Gripping a surface crowded with both kinds of charge is an awkward chemical problem. Arginine, lysine, glutamate and aspartate give up their water reluctantly, and here they lie among leucine, isoleucine and phenylalanine, which prefer oily company. The target is a conserved domain protein from Eubacteriales, and the binder is an antibody Fv, numbered sequentially along each chain. All structures and binding effects are computed predictions and may be mistaken.

Target: MINNKFSVLLGERLIKITEISERTGVSRTTLTNLYYKRSKSISFDVLNKLCEFFDCSIEDIIEFKK

Starting heavy and light chains: VH: QVQLQESGPGLVKPSETLSLTCTVSGGSSSSGIRIWGWIRQPPGKGLEWIGSIYSSGNTLYNPSLKSRVTISVDTSKNQFSLKMNSMTAADTAVYYCARERLPRRDSSRGRSSLVFDYWGQGTLVTVSS VL: QSALTQPPSVSGAPGQRVAISCTGSSAIDDYFSGVHWYQQLPRTAPKLLIYGNDNRPSGVPDRFSGSQSGTSASLVITGLQPEDEADYFCQSFDVSLRANVFGTGTKVTVL

Backbone model:
Amino acid sequence: MINNKFSVLLGERLIKITEISERTGVSRTTLTNLYYKRSKSISFDVLNKLCEFFDCSIEDIIEFKK
Amino acid sequence: QVQLQESGPGLVKPSETLSLTCTVSGGSSSSGIRIWGWIRQPPGKGLEWIGSIYSSGNTLYNPSLKSRVTISVDTSKNQFSLKMNSMTAADTAVYYCARERLPRRDSSRGRSSLVFDYWGQGTLVTVSS
Amino acid sequence: QSALTQPPSVSGAPGQRVAISCTGSSAIDDYFSGVHWYQQLPRTAPKLLIYGNDNRPSGVPDRFSGSQSGTSASLVITGLQPEDEADYFCQSFDVSLRANVFGTGTKVTVL
Repeated sequence: MINNKFSVLLGERLIKITEISERTGVSRTTLTNLYYKRSKSISFDVLNKLCEFFDCSIEDIIEFKK
Repeated sequence: QVQLQESGPGLVKPSETLSLTCTVSGGSSSSGIRIWGWIRQPPGKGLEWIGSIYSSGNTLYNPSLKSRVTISVDTSKNQFSLKMNSMTAADTAVYYCARERLPRRDSSRGRSSLVFDYWGQGTLVTVSS
Repeated sequence: QSALTQPPSVSGAPGQRVAISCTGSSAIDDYFSGVHWYQQLPRTAPKLLIYGNDNRPSGVPDRFSGSQSGTSASLVITGLQPEDEADYFCQSFDVSLRANVFGTGTKVTVL
């Protein structure tokens, strides 16, 4: 099962979705849907932008369990 | 420790293009340093952010300068650069390159944001005929 | 003009407390991210002093502290020392401008 950890990452960093959106160019809708676990997919482009912004690895955003 | 060094001409003629390069050394070049900024300071005045670039090439520019500024990155050389067109005397300033980073939090208070945690020594650019 | 306004100067005797305000045109909580502070000694590059309103990087003395409330942030220096004589700048990200914004700067003079 793929676990979406984006809301945990934001809770650790306390950064506004609006700032992430304005700095990275990822839409507020995309980030909001990711935060509320509504997303069924995530593009490589979004993953790259988030990893650059947070200075983190992909497993800080999504992970596979089981 | 991360070190940044600006290089380029110290004198530019009016209407010409400024071209500066920042060379990054020390630290982790592939994982820990992914966002770069240019900031300038006219003599005796305050700091003005020019723009920022990600290693991927994503850029963000000061709206007041956006029409004349291009920032680029060469990850193979650990360098990023600034080009600013149509220079005038008002553009005379010390130009700094800096690293931007979203820091880990040390306290339970305050909201996080990108900081400029390491700066180059700066280079004076004079615009004069 | 600049969205972050600072007093042009503050002064104090050695050992005293000085405070520097950083005020936005709107509530900082609404339009700005965390506020950072930089120290610039004469003829040198700025150096990060405080980040995320109240966090001190390693190597910064604990006599430097920061806070944020409503429309302003504040940098406080207690036990003022001669080497603290410098320019101090606040900085944040203005989401509406999509821009990093520096404050107008404050010169601290040690009497």

The starting design, our initial running best, spans the target from Arg13 to Arg23 and from Glu52 to Asp55. Binder residues are labelled heavy or light, and all others belong to the target.

The first variant puts glutamate in place of heavy Tyr54 and lysine in place of light Arg98, and predicted binding is weaker. The tyrosine lies against Glu52 and Phe53, while the arginine forms a salt bridge with Glu22. The variant has no reliable placement, so repulsion between the new glutamate and Glu52 is only a suspicion.

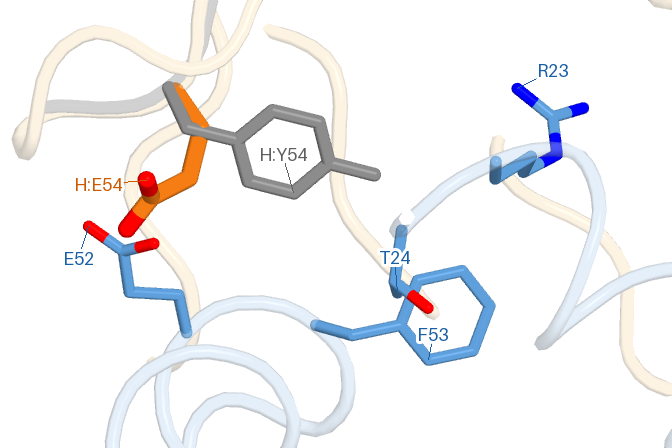
Glutamate in place of heavy Tyr54, overlaid on the earlier pose near Glu52 and Phe53, with the old side chain gray, the new one orange and target residues blue. Dashes in these pictures mark polar contacts in a single prediction; the discussion ignores those that don't recur across predictions.

Tryptophan in place of heavy Leu102, with lysine in place of light Phe93, also scores below the running best. The leucine touches Arg13 and Phe54, and the phenylalanine covers Glu19, Glu22 and Arg23. Either mutation could disturb this packing, but the modelled complex is too uncertain to say which.

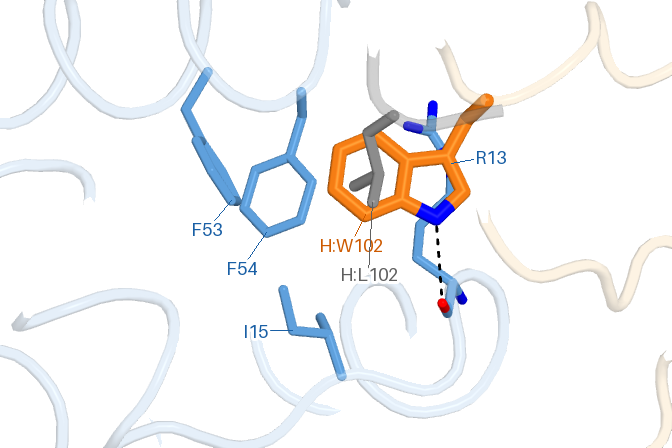
Tryptophan in place of heavy Leu102, with the target's Arg13, Ile15, Phe53 and Phe54.

Serine in place of heavy Gly110 leaves the prediction essentially unchanged. Both residues only graze Leu14 from the third heavy loop, and although heavy Asn58 and Leu60 lose touch with Arg23, there is no evident cost. The starting design stays.

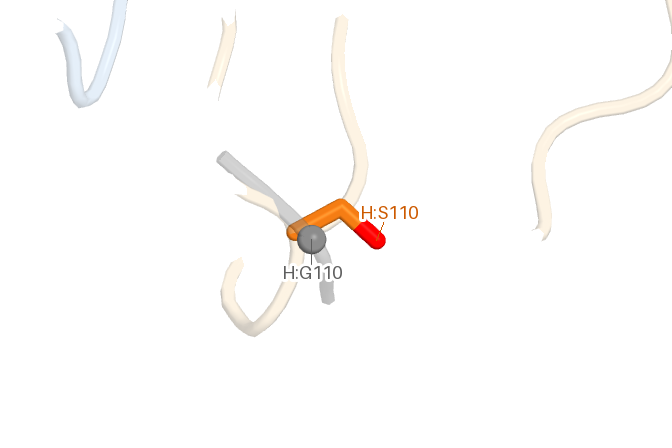
Serine in place of heavy Gly110, with no target residue close enough to draw.

With serine in place of heavy Arg101 and proline in place of light Ser33, the modelled interaction gets weaker. The original residues offer a salt bridge to Asp55 and a hydrogen bond to Glu19. Serine has no charge and proline no hydrogen to donate, which may matter, though the variant's position on the target is unresolved.

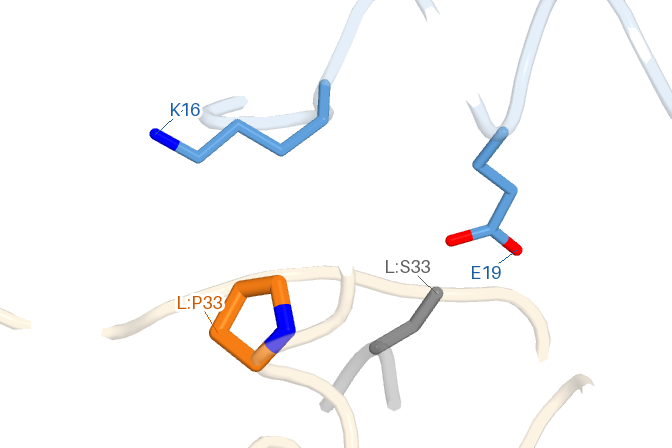
Proline in place of light Ser33, near the target's Lys16 and Glu19.

Leucine in place of heavy Asp106, together with aspartate in place of light Asn100, is predicted to improve binding. The heavy aspartate has no lasting contact, whereas leucine reaches the similarly oily Leu14. On the light chain, a hydrogen bond to Arg23 becomes a salt bridge. Heavy Arg104 also takes over from heavy Arg101 as the partner of Asp55. Both mutations make chemical sense, their shares are unknown, and both enter the running best.

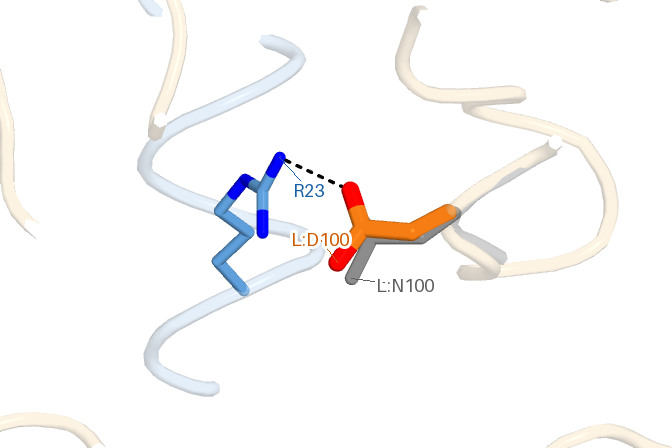
Aspartate in place of light Asn100, beside the target's Arg23.

Next come leucine in place of heavy Gly110 and isoleucine in place of heavy Ser112, and predicted binding is much weaker. The glycine is peripheral, but the serine touches Ile15 and hydrogen-bonds to the backbone of Arg13 and Leu14. Added bulk may crowd this close approach, although no trustworthy structure emerges to confirm it.

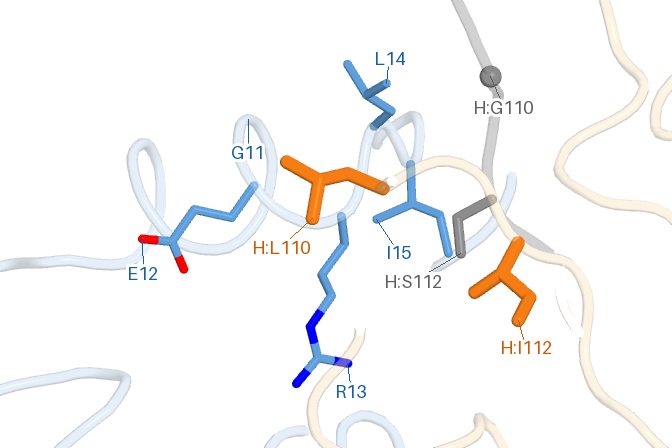
Isoleucine in place of heavy Ser112 and leucine in place of heavy Gly110, near the target's Arg13, Leu14 and Ile15.

Lysine in place of heavy Arg34 comes out behind in the prediction. Either side chain merely brushes Glu52, so local contacts explain little. Elsewhere, heavy Tyr54 loses contact with Phe53 and heavy Ser113 loses a hydrogen bond to Arg23, suggesting an indirect effect.

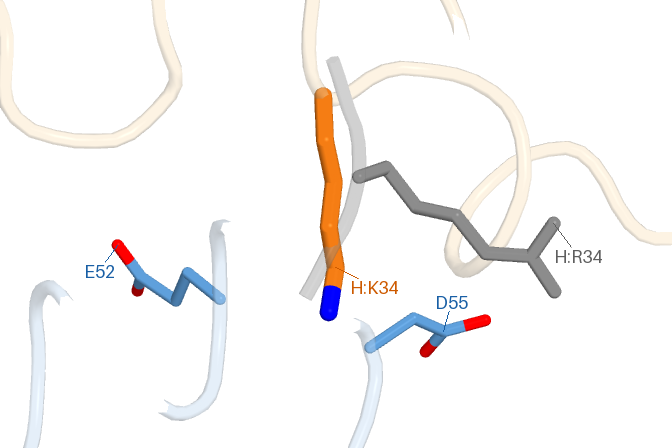
Lysine in place of heavy Arg34, with the target's Glu52 and Asp55.

Phenylalanine in place of heavy Tyr54 makes the modelled interaction stronger. The ring, in the second heavy loop, keeps Glu52 and Phe53 and now also meets Arg23. Heavy Asn58 gains a hydrogen bond to the Arg23 backbone, and the heavy Leu114 backbone gains one to Glu19. Shedding the hydroxyl plausibly lets the ring settle without burying a polar group. This becomes the running best.

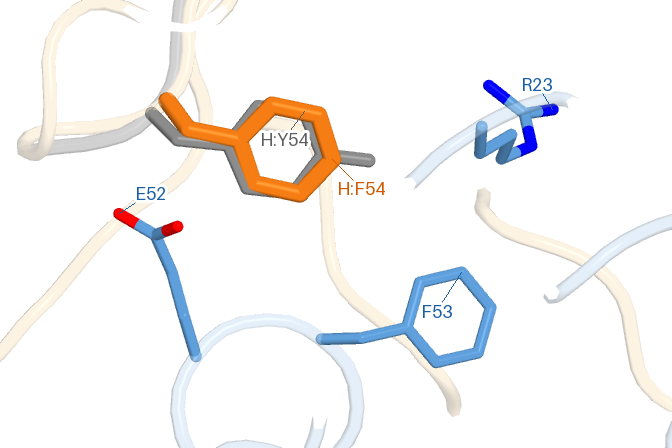
Phenylalanine in place of heavy Tyr54, among the target's Arg23, Glu52 and Phe53.

Pairing phenylalanine in place of heavy Leu102 with serine in place of light Asp100 is predicted to impair binding severely. The ring keeps leucine's neighbours, Arg13, Ile15, Phe53 and Phe54, but the position's backbone hydrogen bond to Arg13 disappears. Serine, meanwhile, gives up the salt bridge and hardly reaches Arg23. Crowding, lost charge pairing or both could be responsible.

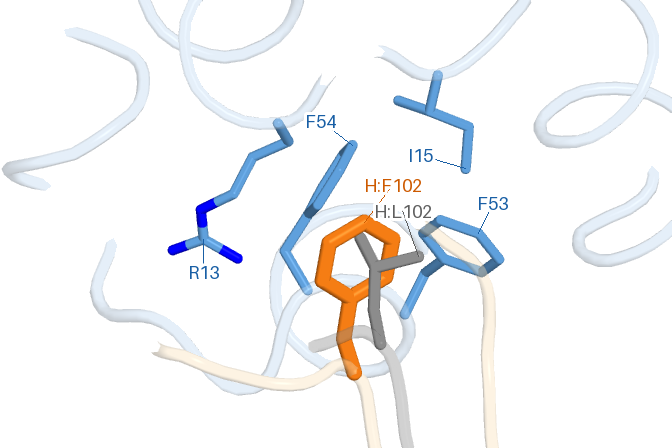
Phenylalanine in place of heavy Leu102, with the target's Arg13, Ile15, Phe53 and Phe54.

A variant with leucine in place of heavy Gly110 and phenylalanine in place of light Val95 scores far below the running best. The leucine still only skims Leu14, while the ring extends valine's contact with Thr18 to Lys16 and Glu19. Across the interface, heavy Ser56 loses its hydrogen bonds to Glu52. The extra bulk may shift the antibody, gaining contacts at the expense of better ones.

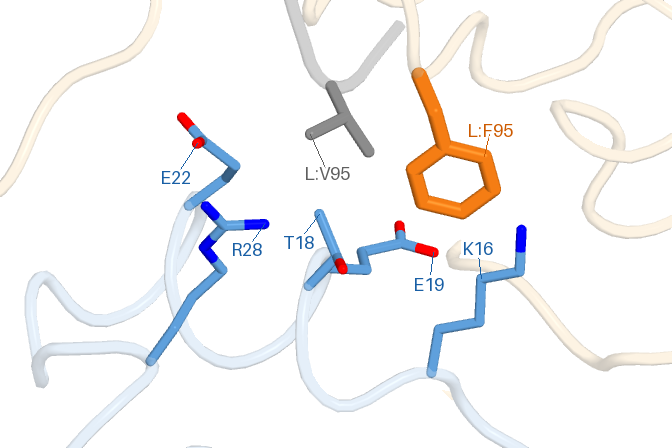
Phenylalanine in place of light Val95, near the target's Lys16, Thr18 and Glu19.

Tryptophan in place of heavy Leu102, this time alone, gives much weaker predicted binding. It touches the same residues as leucine and adds a hydrogen bond to the Phe53 backbone, but the backbone bond to Arg13 is lost, as are the contacts of heavy Asn58 and Leu60 with Arg23. The likely reading is that this hydrophobic patch has too little room for a large ring.

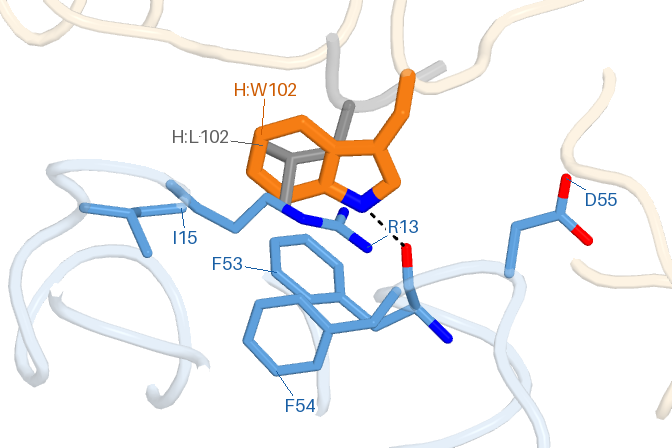
Tryptophan in place of heavy Leu102, with the target's Arg13, Ile15, Phe53, Phe54 and Asp55.

Tyrosine in place of heavy Ser113, plus leucine in place of light Phe93, falls far behind in the prediction. The serine hydrogen-bonds to Glu19, and the phenylalanine rests against Glu19, Glu22 and Arg23. Reshaping both may spoil the fit along this helix, but the model offers no dependable arrangement to inspect.

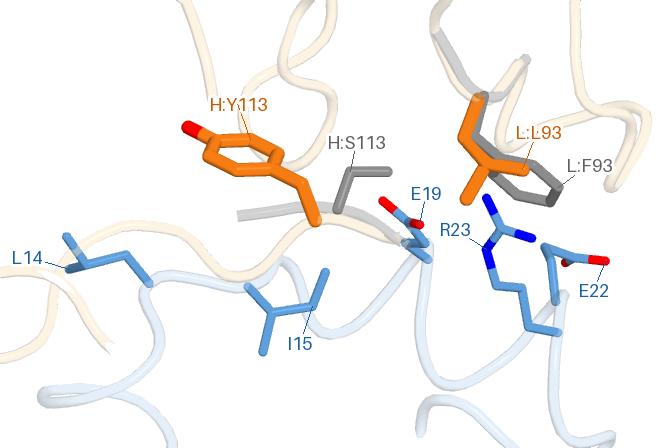
Leucine in place of light Phe93 and tyrosine in place of heavy Ser113, overlaid on the earlier pose near the target's Glu19, Glu22 and Arg23.

With valine in place of heavy Leu102 and glycine in place of heavy Ser112, predicted binding is stronger. Valine keeps Arg13, Phe53 and Phe54, and glycine keeps the backbone-to-backbone hydrogen bond with Leu14. Both give up contact with Ile15 and hydrogen bonding to Arg13, so contacts alone do not explain the gain. Smaller residues may let the loop sit more comfortably, and the pair is carried forward.

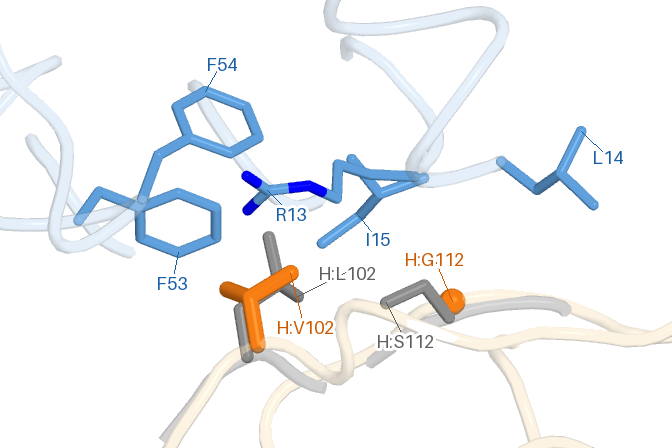
Valine in place of heavy Leu102 and glycine in place of heavy Ser112, with the target's Arg13, Leu14, Ile15, Phe53 and Phe54.

Leucine in place of heavy Phe54, combined with glycine in place of heavy Leu114, weakens the modelled interaction. The new leucine keeps Glu52 and Phe53 and adds Thr24. Glycine preserves the backbone bond to Glu19 but has no side chain to cover Arg23 and Phe53. Together the mutations probably remove too much hydrophobic surface around Phe53.

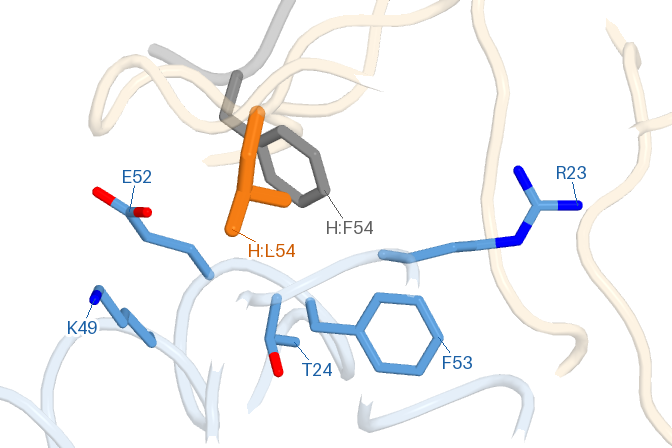
Leucine in place of heavy Phe54, near the target's Arg23, Thr24, Glu52 and Phe53.

Lysine in place of heavy Arg34 and glutamine in place of heavy Ser55 score about level with the running best. Neither arginine nor lysine holds a steady contact here. Heavy position 55 bonds to Glu52 through its backbone, which glutamine does too. Neither mutation is kept.

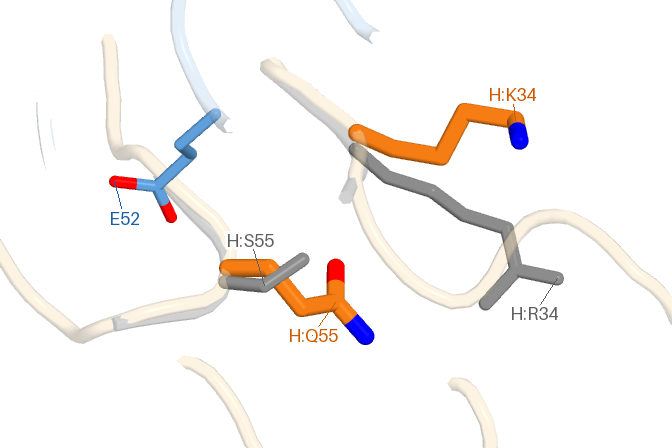
Glutamine in place of heavy Ser55 and lysine in place of heavy Arg34, near the target's Glu52.

Lysine in place of heavy Arg34, now with histidine in place of heavy Arg101, makes no clear difference to predicted binding. Neither arginine has a persistent partner. The lysine grazes Glu52 and Asp55 and the histidine leans on Asp55, but neither forms a salt bridge, and the running best stands.

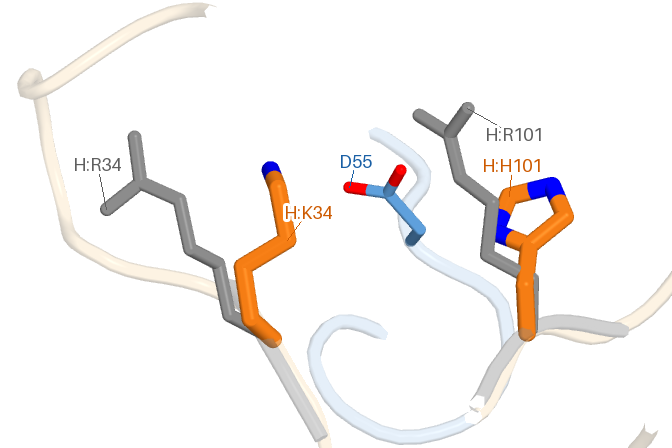
Lysine in place of heavy Arg34 and histidine in place of heavy Arg101, near the target's Asp55.

The best design overall carries heavy Phe54, Val102, Leu106 and Gly112 with light Asp100. Its predicted binding is much stronger than the starting design's, and its interface is modelled with confidence.

Final heavy and light chains: VH: QVQLQESGPGLVKPSETLSLTCTVSGGSSSSGIRIWGWIRQPPGKGLEWIGSIFSSGNTLYNPSLKSRVTISVDTSKNQFSLKMNSMTAADTAVYYCARERVPRRLSSRGRGSLVFDYWGQGTLVTVSS VL: QSALTQPPSVSGAPGQRVAISCTGSSAIDDYFSGVHWYQQLPRTAPKLLIYGNDNRPSGVPDRFSGSQSGTSASLVITGLQPEDEADYFCQSFDVSLRADVFGTGTKVTVL

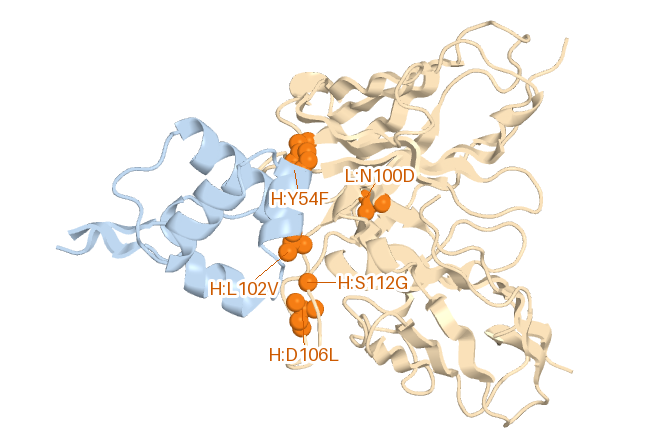
The final complex, with the target pale blue, the binder pale orange and side chains that differ from the start as orange spheres.

On this target, the predictions favor well-sized hydrophobic side chains: phenylalanine at heavy 54 against Glu52 and Phe53, a compact residue such as valine at heavy 102 against Arg13, Phe53 and Phe54, and leucine at heavy 106 against Leu14. They favor a very small residue at heavy 112, where the backbone bonds to Leu14, and acids around Arg23, supplied by heavy Glu100 and light Asp100. Apart from heavy Phe54, these gains come in pairs, so individual credit is uncertain.

The favored designs also retain heavy Leu114 and light Phe93 against Arg23, light Arg98 opposite Glu22, and serines bonding to Glu19 (heavy 113, light 33) and Glu52 (heavy 56). The predictions argue most directly against a large ring at heavy 102 and, more tentatively, against bulk at heavy 110, 112 and 113 or light 95, and against stripping hydrophobic cover from Phe53.